Engineer: The target is the Enhanced intracellular survival protein domain-containing protein from a Chloroflexota bacterium, possibly just one domain of it.

Target sequence: MSGAGGRHARIEVQDQGGGLFRVRIATGGEHTVRASPVVLSRVARPGELPAGTVERAFVFLLEREPPGSILRSFALEDIARYFPEFWTEMTTS

Starting binder: QENYILSDEEFEELAKFVKDLTKENLSPSQRKELEKELRNMSLEDWKKIIFKKLPKLKDKFEKQTAGLSESGKKDIGIQYRFALSGYLRSQ

In silico complex, binder last:
């Protein structure tokens, strides 16, 4: 991985239906995220697809933790337990 | 495999333990230096450093993870990291 040019790690999110999302980070690591429609609607931007919302949540996480310290499987709202600013940051940015 | 997510109550207890232990053992300047040092390391390196600096945290981790699979221990370790990171960021 080159450090030149300010590139961000790529985050791929696949909506698997039923509130399940598979998230793959380009530097390795695969995660399963559970996000109910209620939780998604709480933090979604206007017109944002659920996969896009989950992607933004991973941007938030990677700003704070390296990829290897993100849980393998978790509920989207669990992020706020660990990072209380999650709700505010996802809704104001 | 196994998914070991602490309950809200369990995580809050851990966070308080980590906060109290860190305040007892590290000065404010040491906490700031630690926050910077920890940002980009692997979980295993994080554990080596933190458990050396805070041996009582190691004791708690070993008790709490006794009998868990390696993936379960990793899940718990990540949450220990979250608790410390959360406290250090709040400083």
């Amino acid at each position: 991985m080159s450090g030149a040019g300010g590139r961000h790690a790529r985050i791929e999110v696949q909506d698997q239906g039923g509130g399940l999302f598979r998230v793959r980070i380009a530097t390795g690591g695969e995660h399963t995220v559970r996000a109910s429609p209620v939780v998604l609607s709480r933090v979604a931007r206007p017109g944002e697809l659920p996969a896009g919302t989950v992607e933004r949540a991973f941007v938030f996480l990677l700003e704070r933790e390296p990829p290897g310290s993100i849980l393998r499987s978790f509920a989207l709202e669990d992020i706020a337990r660990y990072f209380p600013e999650f709700w505010t940051e996802m809704t104001t940015s | 495999q196994e998914n070991y997510i602490l309950s809200d109550e369990e995580f809050e207890e851990l966070a308080k333990f980590v906060k109290d232990l860190t305040k007892e053992n590290l000065s404010p300047s040491q906490r700031k230096e630690l926050e910077k040092e920890l940002r980009n390391m692997s979980l295993e390196d994080w554990k080596k450093i933190i458990f050396k600096k805070l041996p009582k945290l190691k004791d708690k981790f070993e008790k709490q993870t006794a009998g868990l699979s390696e993936s379960g221990k990793k899940d718990i370790g990540i949450q220990y990291r979250f608790a410390l990171s959360g406290y250090l960021r709040s400083q």

Analyst: Every structure and outcome here is a computed prediction, not a measurement.

Engineer: Binder Phe11, in helix 1, packs against target Arg81 and Tyr82. Does Phe11→His bind better?

Analyst: No, it is predicted to bind worse. Histidine touches the same residues, but binder Phe82 loses contact with target Leu71. The smaller, more polar ring probably suits this patch less well.

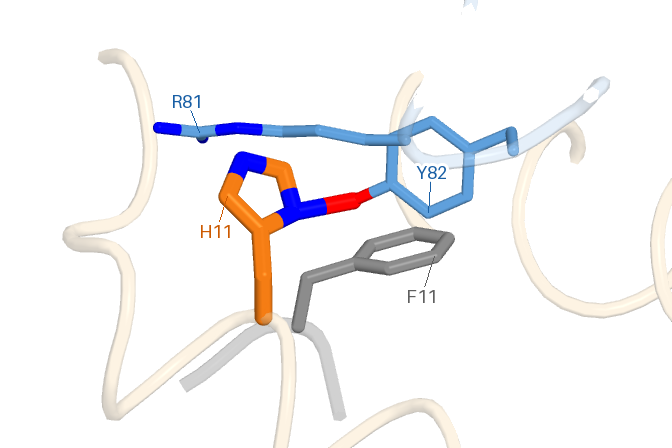
Phe11→His beside target Arg81 and Tyr82, with the old side chain gray, the new one orange and target residues blue. Dashes in these pictures mark polar contacts in a single prediction; the text goes by what most predictions agree on, which may be fewer bonds.

Engineer: Binder Asp8 forms a salt bridge with target Arg81, and binder Ile78, in helix 5, rests on target Ser69 and Leu71. Rate Asp8→Ser, Phe11→Met and Ile78→Glu together.

Analyst: Most likely very harmful, with no reliable docking predicted. Losing a charge pair, removing a ring and putting charge against leucine could each contribute.

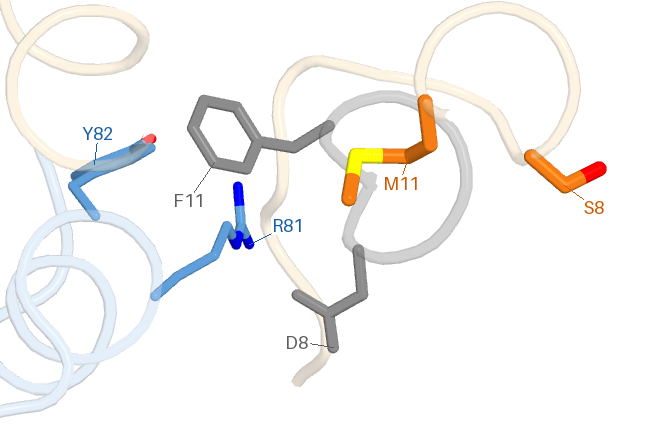
Phe11→Met and Asp8→Ser, overlaid on the baseline pose, with target Arg81 and Tyr82.

Engineer: In the binder's opening loop, Glu2 makes a backbone hydrogen bond to target Arg72, and Ile5 leans on target Leu71. Do Glu2→Tyr and Ile5→Tyr change its hold?

Analyst: Yes, the predicted hold is far weaker, and the placement uncertain. Tyrosine may be too bulky at position 5, though either mutation could be responsible.

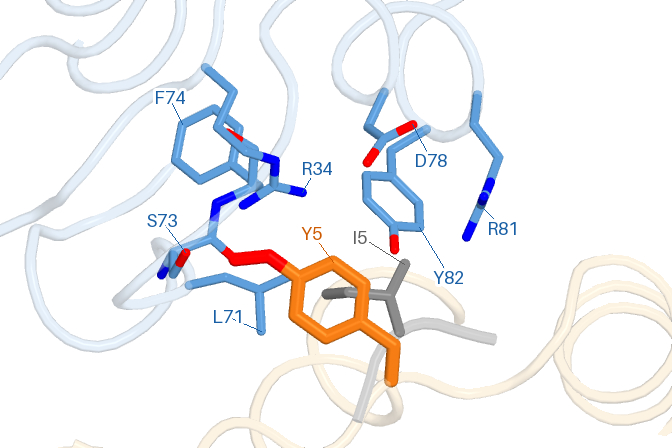
Ile5→Tyr near target Leu71, Ser73 and Phe74.

Engineer: Binder Gln79 contacts target Leu71 and Tyr82. Binder Arg81 pairs with target Glu65, packs on Pro66 and hydrogen-bonds to Ser69. How do Ile78→Trp, Gln79→Asn and Arg81→Trp affect recognition?

Analyst: Predicted recognition suffers badly, and no dependable pose emerges. Two bulky rings may crowd the target's loop, and tryptophan cannot replace arginine's charge.

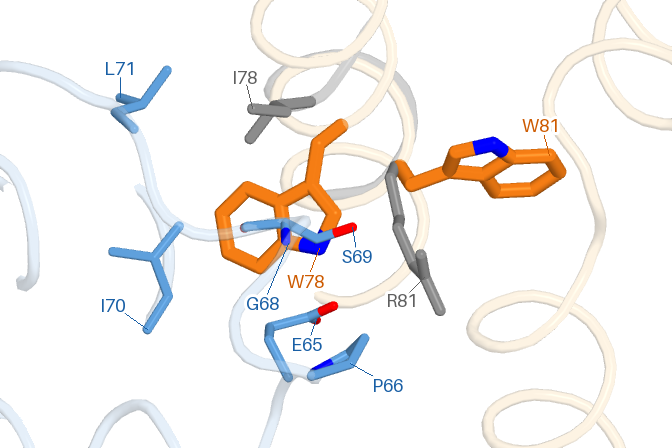
Ile78→Trp and Arg81→Trp, overlaid on the baseline pose, with target Glu65, Pro66, Ser69 and Leu71.

Engineer: Does Ile5→His alone, at the contact with target Leu71, compromise recognition?

Analyst: Yes, it is predicted to, and the pose is unclear. Leucine probably prefers a compact, nonpolar neighbor.

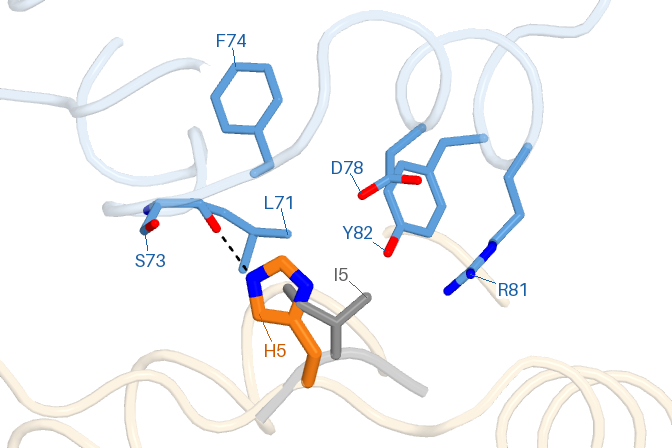
Ile5→His near target Leu71, Ser73 and Phe74.

Engineer: Binder Asp75, in helix 5, forms a salt bridge with target Arg72. Does Asp75→Tyr outperform the baseline?

Analyst: No, it is predicted to underperform by a wide margin, with no trustworthy placement. This lone mutation suggests that a short acidic side chain matters here.

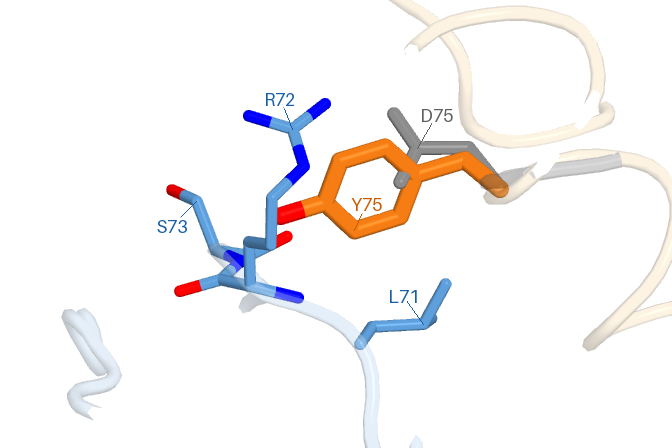
Asp75→Tyr, overlaid on the baseline pose, with target Leu71, Arg72 and Ser73.

Engineer: Binder Asp8, Asp75 and Arg81 pair with target Arg81, Arg72 and Glu65, respectively. Is binding better with Asp8→Glu, Asp75→Tyr and Arg81→Ala?

Analyst: No, predicted binding is far worse, and the docking unresolved. Asp75→Tyr does comparable damage alone, so this says little about the other two.

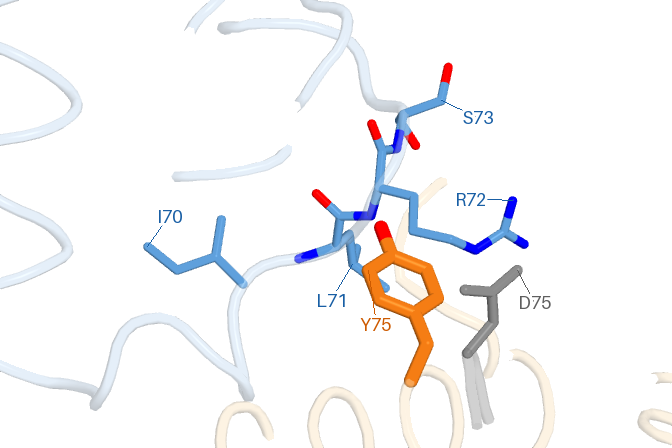
Asp75→Tyr, overlaid on the baseline pose, with target Ile70, Leu71 and Arg72.

Engineer: Binder Ile5 and Ile78 both touch target Leu71, while binder Phe11 lies against target Arg81 and Tyr82. How do you rate Ile5→Ser, Phe11→Asp and Ile78→Met?

Analyst: Severely harmful, in the prediction, with no convincing pose. Serine and aspartate strip away nonpolar surface, a plausible cause, but methionine's share is unknown.

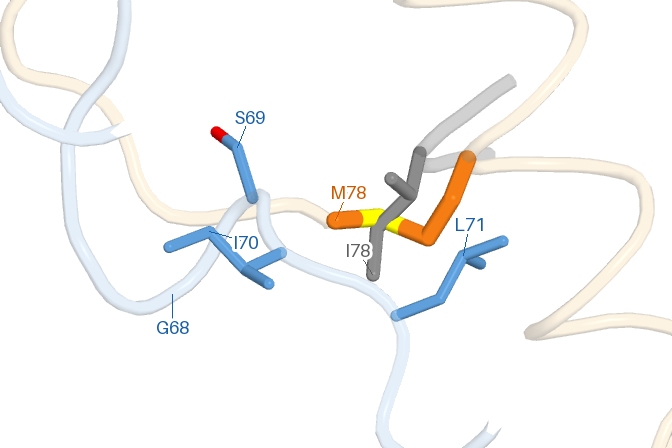
Ile78→Met beside target Ser69, Ile70 and Leu71.

Engineer: Binder Gln1 only grazes target Arg72. With Gln1→Glu plus Ile5→His at the Leu71 contact, does the binder hold on differently?

Analyst: Yes, it is expected to lose some hold, and its position is uncertain. That resembles Ile5→His alone, so the added acid offers no evident rescue.

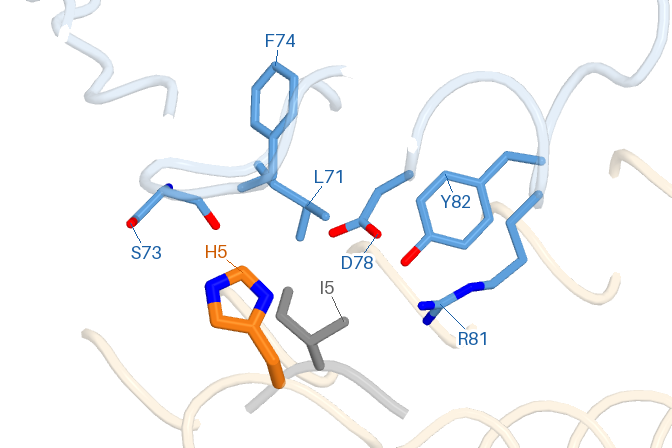
Ile5→His near target Leu71, Ser73 and Phe74.

Engineer: Binder Leu6 makes a backbone hydrogen bond to target Arg81, and binder Asp75 pairs with target Arg72. Binder Phe82, in helix 5, packs among target Glu65, Leu71, Tyr82 and Phe83. What do Leu6→Arg, Asp75→Glu and Phe82→Val do to recognition?

Analyst: Modelled recognition falls sharply, leaving no credible pose. Valine may underfill the aromatic site, and the new arginine may repel target Arg81, but the effects can't be separated.

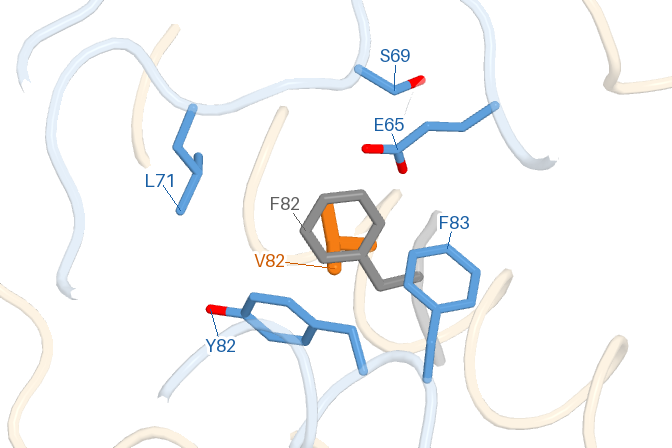
Phe82→Val among target Glu65, Leu71, Tyr82 and Phe83.

Engineer: Do Asp8→Glu, at the salt bridge to target Arg81, and Gln79→Glu, against target Leu71 and Tyr82, compromise recognition?

Analyst: Yes, predicted recognition is worse. Binder Glu8 hardly reaches target Arg81. Binder Glu79 hydrogen-bonds to target Tyr82 but leaves Leu71, and binder Ser85 loses its hydrogen bond to target Glu65. Keeping a charge apparently doesn't guarantee keeping its geometry.

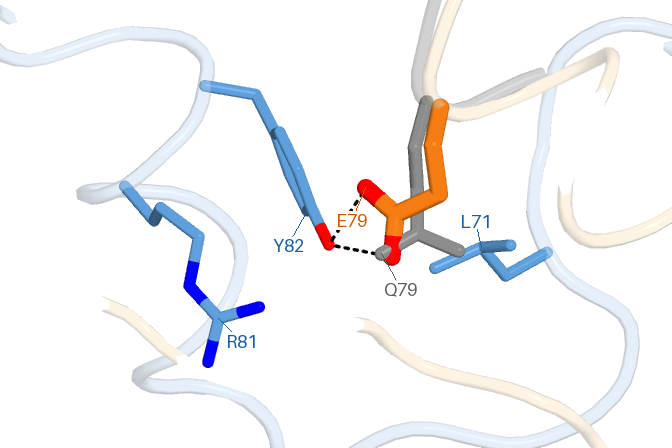
Gln79→Glu with target Leu71, Arg81 and Tyr82.

Engineer: In the opening loop, binder Gln1 brushes target Arg72, and binder Asn3 rests on target Ser73. Does Gln1→Ser with Asn3→Thr outperform the baseline?

Analyst: Yes, it is predicted to, and it becomes the baseline. Binder Ser1 stays peripheral, while Thr3 packs on target Leu71 and hydrogen-bonds to the Ser73 backbone. Threonine's methyl and hydroxyl plausibly suit this strand edge, although neither mutation appears alone.

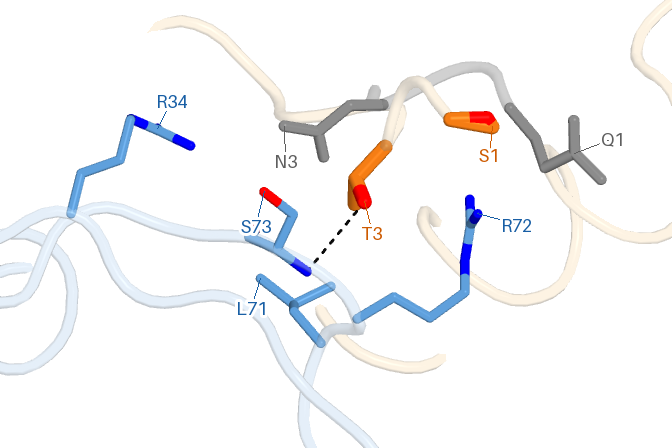
Asn3→Thr and Gln1→Ser with target Leu71, Arg72 and Ser73.

Engineer: Binder Lys74 skims target Gly68, binder Phe11 packs on target Arg81 and Tyr82, and binder Asp75 pairs with target Arg72. Do Phe11→Tyr, Lys74→Met and Asp75→Glu improve binding?

Analyst: No, computed binding is worse. Binder Tyr11 keeps the same partners, and Met74 has no lasting contact. Binder Glu75 lies against target Leu71 and Arg72 without the salt bridge, while the opening loop loses some contact with both. Glutamate may be too long, though it isn't isolated.

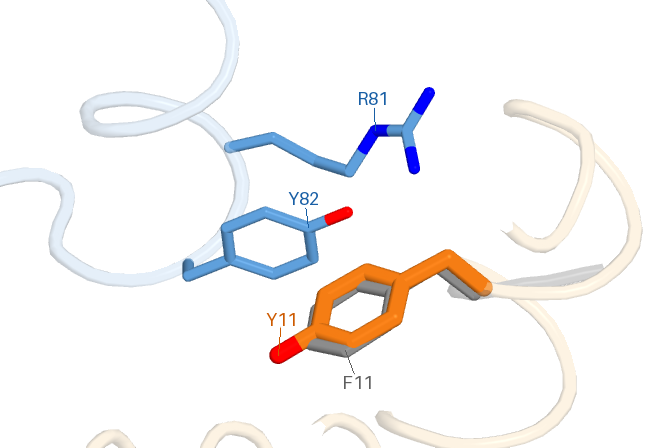
Phe11→Tyr beside target Arg81 and Tyr82.

Engineer: Binder Glu2 has its backbone bond to target Arg72, binder Arg39 in helix 2 just reaches target Pro66, and binder Phe82 sits among target Glu65, Leu71, Tyr82 and Phe83. Rate Glu2→Asn, Arg39→Lys and Phe82→Tyr.

Analyst: Beneficial, according to the prediction, so all three join the baseline. Binder Tyr82 keeps the ring's packing and adds hydrogen bonds to the backbone of target Ser69 and Leu71. Binder Lys39 bonds to the backbone of target Glu63, while binder Asn2 only grazes target Arg72. The new backbone bonds may explain the gain, but no single mutation earns the credit.

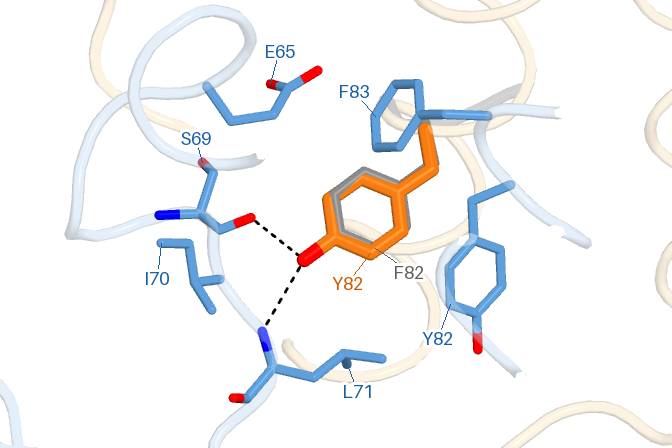
Phe82→Tyr among target Glu65, Ser69, Leu71, Tyr82 and Phe83.

Engineer: Binder Ser71, in helix 5, makes only faint contact with target Arg72. Does Ser71→Glu alter the hold?

Analyst: Not really; the predicted hold is about the same, so the baseline stays. The glutamate packs on target Arg72 and forms a salt bridge. That may add little because binder Asp75 already pairs with this arginine.

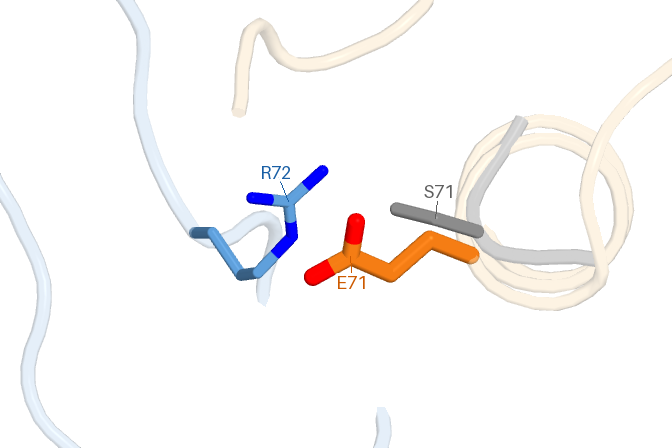
Ser71→Glu beside target Arg72.

Engineer: Binder Arg81 engages target Glu65, Pro66 and Ser69. What effect does Arg81→Asn have on recognition?

Analyst: Recognition is predicted to suffer greatly. Asparagine keeps no stable contact, and the backbone bonds from binder Lys39 to target Glu63 and binder Tyr82 to target Leu71 disappear. New hydrogen bonds from binder Tyr82 and Arg89 don't compensate. Arginine's reach and charge probably anchor this loop.

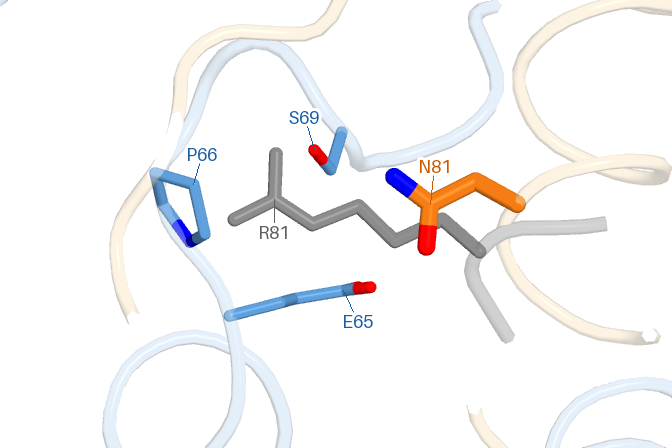
Arg81→Asn with target Glu65, Pro66 and Ser69.

Engineer: Binder Tyr82 packs on target Glu65, Ser69, Leu71, Tyr82 and Phe83, bonding to the Ser69 and Leu71 backbone. Does Tyr82→Trp compromise recognition?

Analyst: No, predicted recognition improves greatly, making this the baseline. Tryptophan gives up the Leu71 bond but keeps the Ser69 one and reaches target Leu61 and Ile70. Binder Ile78 also meets target Ile70, and binder Gln79 and Ala83 gain contacts with target Tyr82. The larger ring seems to fill the pocket better while still donating a hydrogen bond.

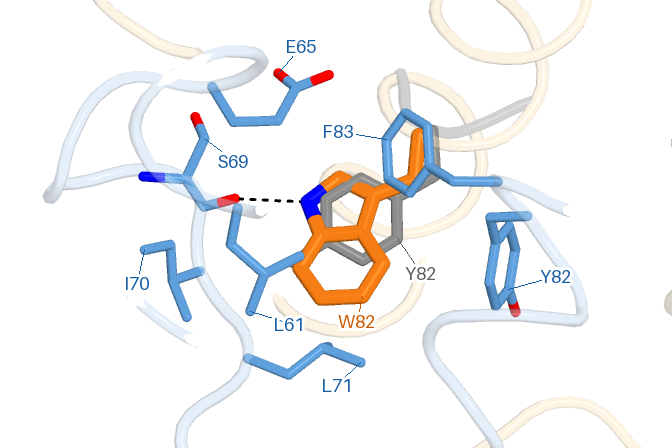
Tyr82→Trp among target Leu61, Glu65, Ser69, Ile70, Leu71, Tyr82 and Phe83.

Engineer: Which design is best overall?

Analyst: That one, carrying Gln1→Ser, Glu2→Asn, Asn3→Thr, Arg39→Lys and Phe82→Trp relative to the start. It is predicted to bind far better than the starting design, with a confidently modelled interface.

Final sequence: SNTYILSDEEFEELAKFVKDLTKENLSPSQRKELEKELKNMSLEDWKKIIFKKLPKLKDKFEKQTAGLSESGKKDIGIQYRWALSGYLRSQ

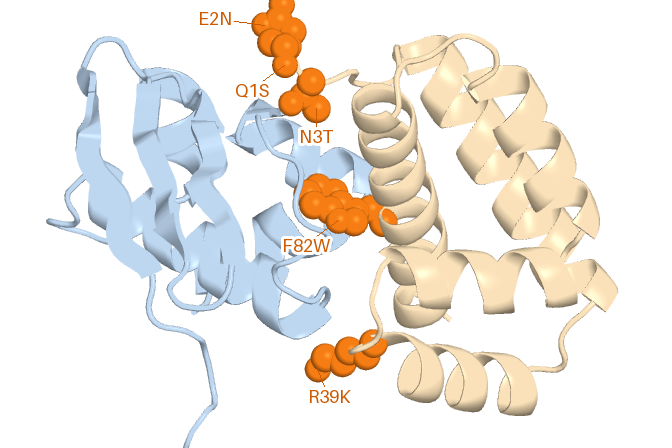
The final complex, with the target pale blue, the binder pale orange and side chains that differ from the start as orange spheres.

Engineer: So what does this target want from a binder?

Analyst: The predictions favor a large aromatic hydrogen-bond donor at binder position 82, best met by tryptophan, in the pocket lined by target Leu61, Ile70, Leu71, Tyr82 and Phe83. Around it, they favor binder Arg81 facing target Glu65, binder Asp75 facing target Arg72, and nonpolar packing from binder Ile5 and Phe11.

Less certainly, since the evidence comes from combined mutations, they favor binder Thr3 and Lys39 for backbone hydrogen bonds, Asp8 opposite target Arg81, and Ile78 and Gln79 against target Leu71. They argue against histidine at binder positions 5 and 11, removing the charges at 75 and 81, and probably lengthening either aspartate. A second acid facing target Arg72 brings no predicted gain.